# Side-chain replacements in a minibinder against a cyanobacterial response regulator

The surface covered by the binder was formed by one exposed helix of the target, together with a loop and the start of a helix near its C-terminus. It presented two tryptophans and other nonpolar side chains, bordered by charged ones. The target was a response regulator from Cyanophyceae, or possibly one domain of it, and the binder was an 88-residue helical minibinder.

Target sequence: MILILENDPAFRKSLTTWLVLEGFSVQAAGDGITGLQLIQSQHPDAVICDLDLPKLNGLDVLKALRQNASVADTAFLLMSSNPNDKMRCQAQKLGANGFLEKRRMWNQLSLILKSCLSNQS

Starting binder: SLEELERRLRELADDPGEDSLEDRLGLLFHLMLASDEEFTREEIERQIEKIIEEAEEAYPDIPEEKKEQVRRIGRDYIEKYLEYWRRQ

The predicted pose of the binder on its target:
Amino acid sequence: MILILENDPAFRKSLTTWLVLEGFSVQAAGDGITGLQLIQSQHPDAVICDLDLPKLNGLDVLKALRQNASVADTAFLLMSSNPNDKMRCQAQKLGANGFLEKRRMWNQLSLILKSCLSNQS
Amino acid sequence: SLEELERRLRELADDPGEDSLEDRLGLLFHLMLASDEEFTREEIERQIEKIIEEAEEAYPDIPEEKKEQVRRIGRDYIEKYLEYWRRQ
């Protein structure tokens, strides 16, 4: 199961539908606090999380996930509309498995997810 | 509407040298899935051809094999898209 954390309803709908059509099981939430609750209760195989997320931003969600031993190994991809090298470096240092540019991620999204999941043993 | 779809696509893909054809194709389908309206096969095929035509204006030497690959990927996406709307 893939968990999407995204505040924008249109982007959340589109990403959910895209992944379902690619054959993934998907759940979604609109904020970081609900996101953490679902991570802890559902134990998703991977999380795709927007950097700009209300209540807890994407970096805060990542930090909390990596500090919780029961879910610390969860595959975690950050996404951003306006990425830069500083953001990518920061995400990597915090243990993100990848960092996606939201306007360019679509054609390779399934491959990136499968790669992250295959490295999770 | 189709006009709104075209505007959003142009706004998000405003740097032609920075986007691959595959990136623009993926962005088109993202925007279509984000929309509340159904687009016809013919409308989608026209948008795919516009993406190729705009790339040809910027890069006249794009191999025909590449353009056919993009059309093939687009047709696969069209089938998935139409299936999504059939289930609605």

Binder helix 2 lay across target residues A10, F11, S14, T17, W18 and W106, while helix 4 reached T17, W18, L21 and E22. The loop before helix 2 faced the target's R103 and R104. Every structure here was predicted and every binding outcome inferred from those predictions, with nothing measured. Each variant was built on, and compared with, the best design up to that point, called the working design.

## G26I

G26I was predicted to be severely damaging. The glycine, in binder helix 2, had only grazed the target's W18 and W106, and with isoleucine no reliable complex emerged. Having no side chain probably let the helix approach both tryptophans, leaving no room for a branched group.

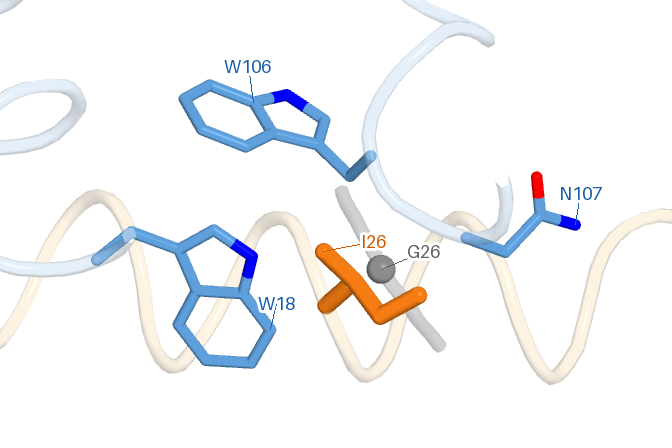
G26I beside target W18, W106 and N107, with the old side chain gray, the new one orange and target residues blue. Dashes in these pictures mark polar contacts in a single prediction; a bond that most other predictions lack is treated as absent in the text.

## D14G+Y77R

This pair was predicted to be advantageous and became part of the working design. In helix 4, Y77 had rested against target W18; arginine kept that contact and added a salt bridge to target E22. In the binder's loop, D14 had no consistent partner, and glycine merely brushed target R103. The salt bridge was the likelier explanation, but neither replacement was tried alone.

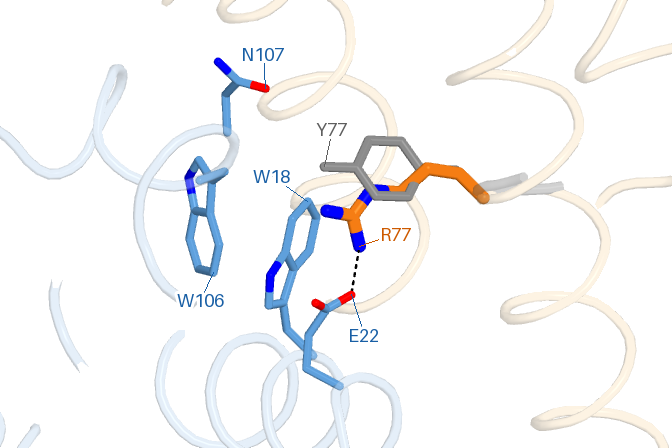
Y77R with target W18, E22, W106 and N107.

## L33W

Tryptophan at binder position 33 was predicted to be highly damaging. The leucine, in helix 2, had nestled against target S14, T17 and W18, whereas the variant could not be placed with confidence. The indole was probably too bulky for that space.

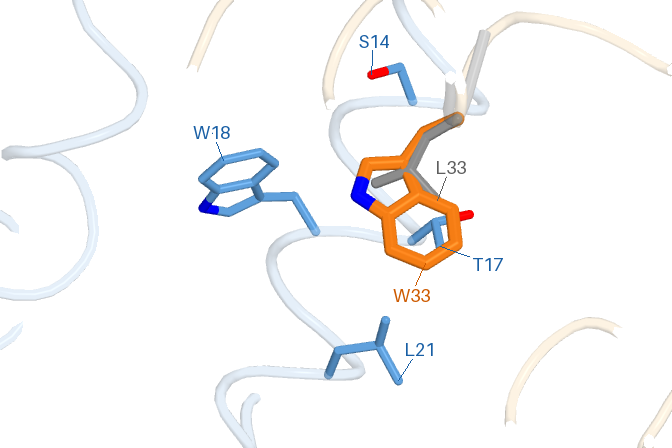
L33W with target S14, T17, W18 and L21.

## L12I

L12I, in helix 1, was predicted to be tolerated, with no real change, and was not retained. Both isomers made only glancing contact with target R103, which may explain the indifference to shape. Binder L27 lost its packing on that arginine at no evident cost.

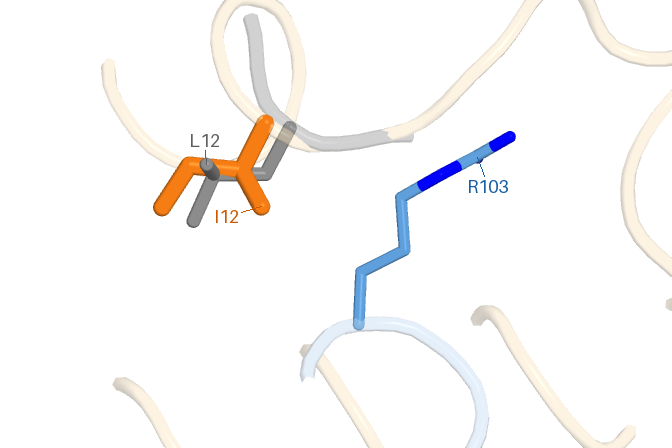
L12I near target R103.

## E18L+R77E

Together, these replacements were predicted to be severely damaging. Binder E18 had made a backbone hydrogen bond with target R104, and R77 had engaged target W18 and E22; the variant had no dependable binding mode. Glutamate at 77 would face the like charge of target E22, a plausible cause, though E18L may have contributed.

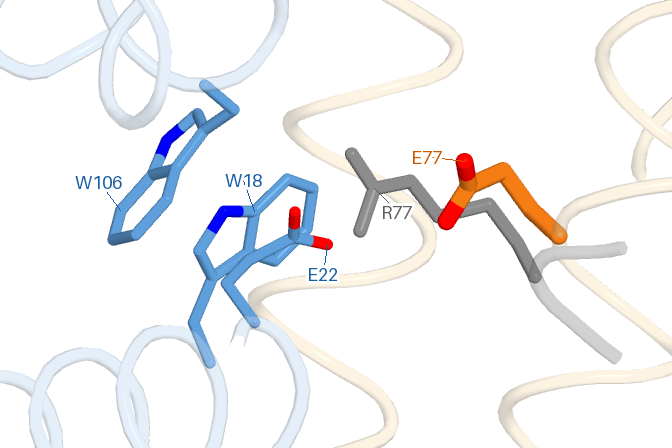
R77E with target W18, E22 and W106.

## Y84L

Y84L was predicted to be very damaging. The helix 4 tyrosine had spanned target T17 and L21, but leucine reached only L21, and binder R77 lost its salt bridge to target E22. The ring's broad face may have helped seat the whole helix.

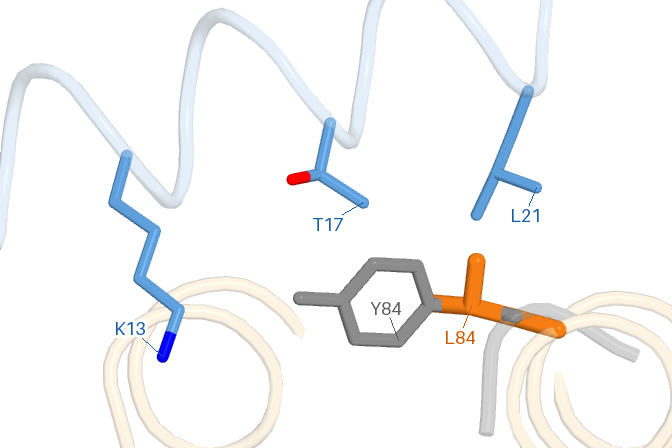
Y84L with target K13, T17 and L21.

## G14Q+E18D

These two loop replacements were predicted to be tolerated but brought no gain, so the working design stood. Glutamine, like glycine, only skimmed target R103. Aspartate kept the glutamate's backbone hydrogen bond with target R104, and also its negative charge, which presumably suited the neighboring arginines.

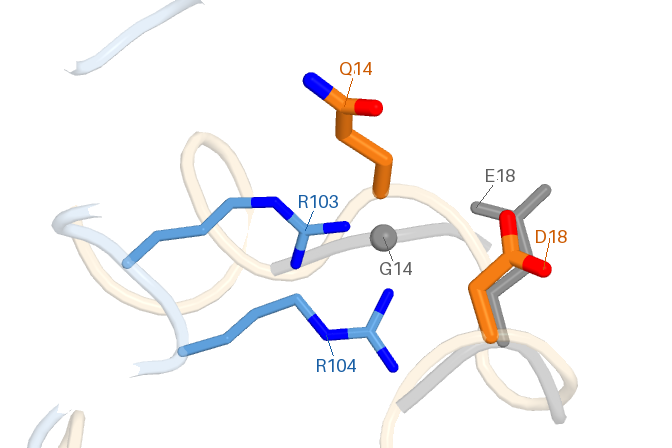
G14Q+E18D beside target R103 and R104.

## D19L

D19L was predicted to be advantageous and was carried forward. The loop aspartate had formed salt bridges with target R103 and R104, and leucine packed against both instead. Meanwhile, binder E18 gained a salt bridge to R103, and binder D23 gained one to R104. Arginine offers a hydrocarbon stem as well as a charged tip, so the benefit probably came from adding nonpolar contact while nearby acids took over the charge pairing.

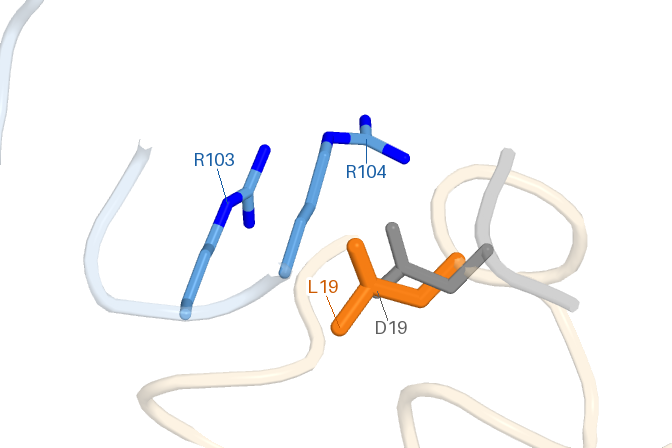
D19L with target R103 and R104.

## L33I

Isoleucine at 33 was predicted to be damaging. In the working design, L33 now touched target S14, T17, W18 and L21; its isomer kept only the first two. Binder Y84 also left L21 and gained a hydrogen bond to target K13, while binder S35 lost its backbone bond to that lysine. Branching next to the backbone apparently fitted this site less well.

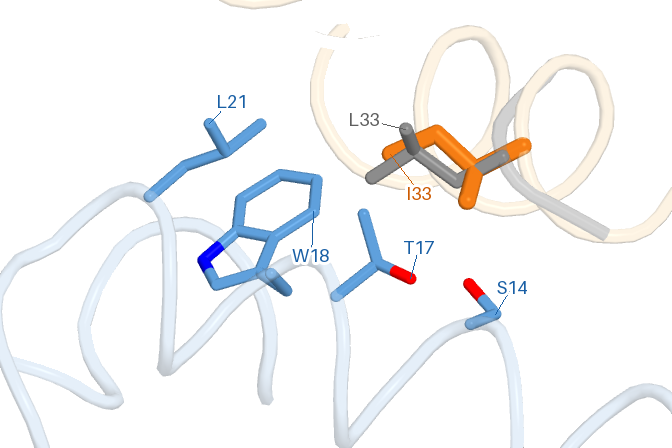
L33I with target S14, T17, W18 and L21.

## H30L+L33D

This helix 2 combination was predicted to be severely damaging, and no credible complex was obtained. H30 had packed against target F11 and W106 while hydrogen bonding to target S14, and leucine has no polar side-chain atoms for such bonding. Aspartate at 33 put a charge where leucine had covered largely nonpolar surface. Either change could have been responsible.

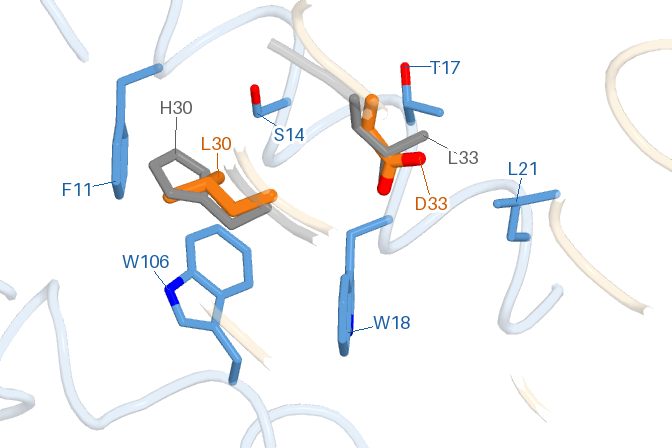
H30L+L33D with target F11, S14, T17, W18, L21 and W106.

## E22Y+L33M

E22Y+L33M was predicted to be damaging. Tyrosine at binder position 22, early in helix 2, leaned on target N107 as the glutamate had. Methionine kept target S14, T17 and W18 but missed L21. Its flexible chain may have fitted less snugly than leucine, although the two effects could not be separated.

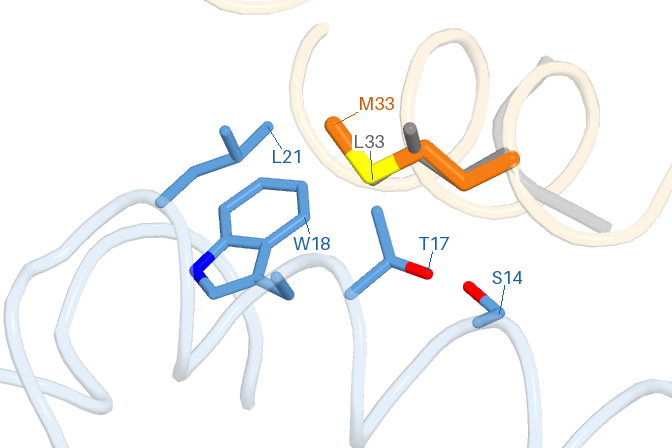
L33M with target S14, T17, W18 and L21.

## A34T

At the end of helix 2, A34T was predicted to be tolerated, leaving the outcome about level, and was not adopted. Threonine touched target A10 just as alanine had. Binder E22 lost contact with target N107, L33 with target L21, and S35 its backbone bond to target K13, suggesting that none of these was essential.

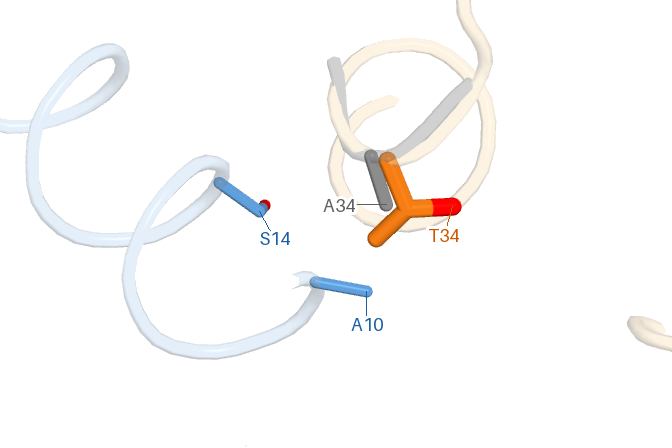
A34T with target A10 and S14.

## L33V

Valine at 33 was predicted to be damaging. It retained target S14, T17 and W18 but fell short of L21, and binder S35 lost its bond to target K13. A new backbone hydrogen bond between binder F29 and target W18, and added packing of H30 on target S14, did not compensate. Since A34T had shed the same two contacts harmlessly, valine's smaller size and branching were the likelier cause.

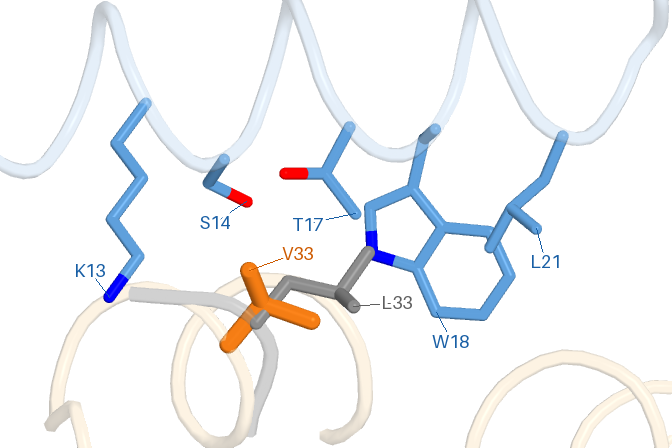
L33V with target K13, S14, T17, W18 and L21.

## F29Y

Adding a hydroxyl through F29Y, in helix 2, was predicted to be damaging. Both rings lay against target W18, and the only contact lost was between binder E22 and target N107. The contacts did not explain the result, though a polar group may have been unwelcome beside the tryptophan.

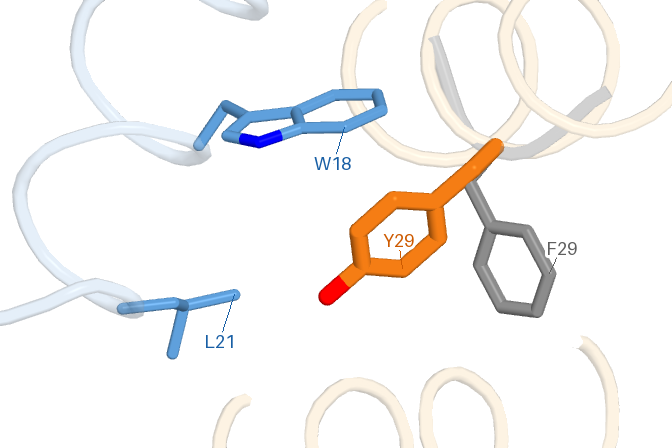
F29Y with target W18 and L21.

## L27Q

L27Q, also in helix 2, was predicted to be damaging. Glutamine preserved leucine's packing on target R103 and added a hydrogen bond to that residue's backbone, but binder H30 lost its backbone bond with target S14. The new bond perhaps failed to repay the cost of shielding an amide from water.

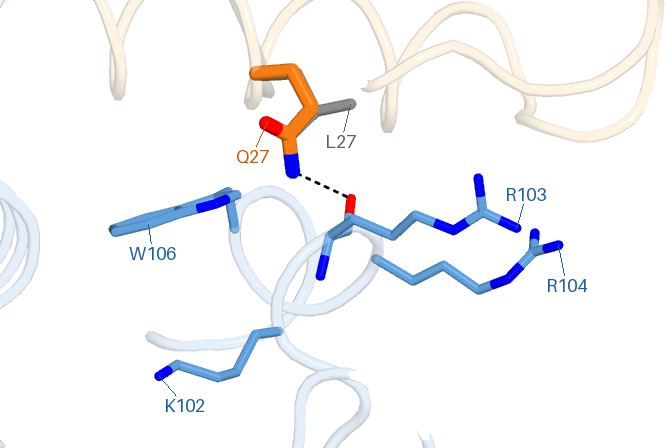
L27Q with target K102, R103, R104 and W106.

## L12K+L33E

This pair was predicted to be highly damaging. Lysine kept the backbone hydrogen bond that L12 by then made to target R103, and binder A13 added another. Glutamate at 33 retained target S14 and T17 but lost W18 and L21, and binder E22 parted from target N107. A charge on this nonpolar patch was the main suspect, though lysine could also have been repelled by R103.

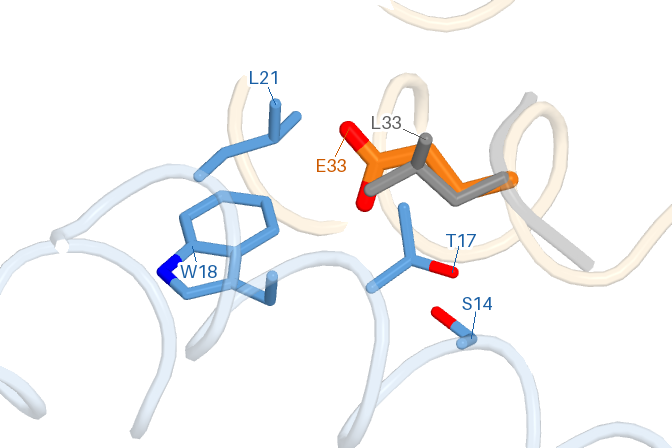
L33E with target S14, T17, W18 and L21.

## D23E

Lengthening the acid at 23, in helix 2, was predicted to be tolerated, with little difference either way, and aspartate was kept. Both residues packed against target R104 and formed a salt bridge with it, so charge seemed to matter more than length. Binder L33 lost contact with target L21 without apparent penalty.

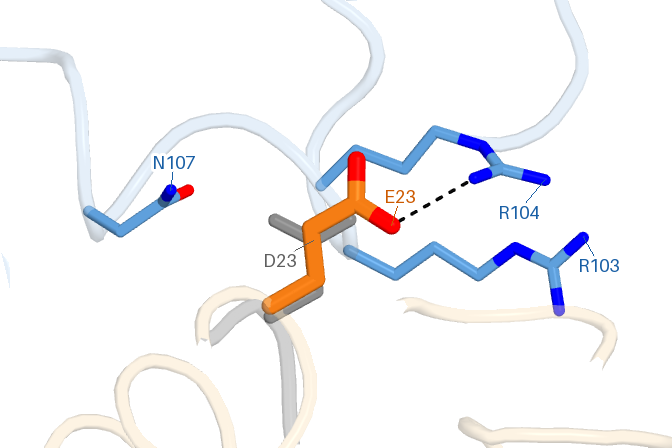
D23E with target R103, R104 and N107.

## The resulting design

The best design overall carried D14G+D19L+Y77R. It was predicted to bind far better than the starting binder, with a confidently modelled interface.

Final binder: SLEELERRLRELAGDPGELSLEDRLGLLFHLMLASDEEFTREEIERQIEKIIEEAEEAYPDIPEEKKEQVRRIGRDRIEKYLEYWRRQ

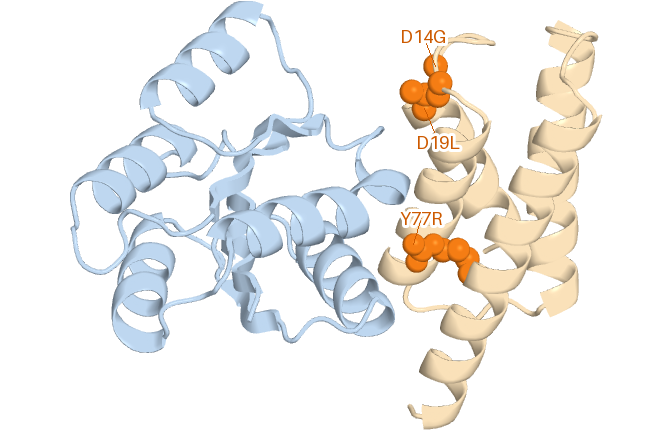
The whole final complex, with the target pale blue, the binder pale orange and side chains that differ from the start as orange spheres.

## What the target wants from a binder

The predictions favored a close, mostly nonpolar fit of binder helix 2 around target W18: glycine at 26, phenylalanine at 29 and leucine at 33. Every variant that altered 33 fared worse, most sharply those with tryptophan or an acid, although the acids and methionine came with second replacements. H30 linked target F11, S14 and W106, but was never varied alone.

On helix 4, the predictions favored tyrosine at 84 across target T17 and L21. Arginine at 77, against target W18 and E22, was also favored, on evidence from paired replacements. At target R103 and R104, the preferred arrangement was leucine at 19 and 27 with acids nearby at 18 and 23. Positions 12, 14, 18, 23 and 34 accepted the modest changes described.

The predictions argued against bulk at 26, polar groups at 27 and 29, a smaller side chain at 84, an acid facing target E22, and any of the tested departures from leucine at 33.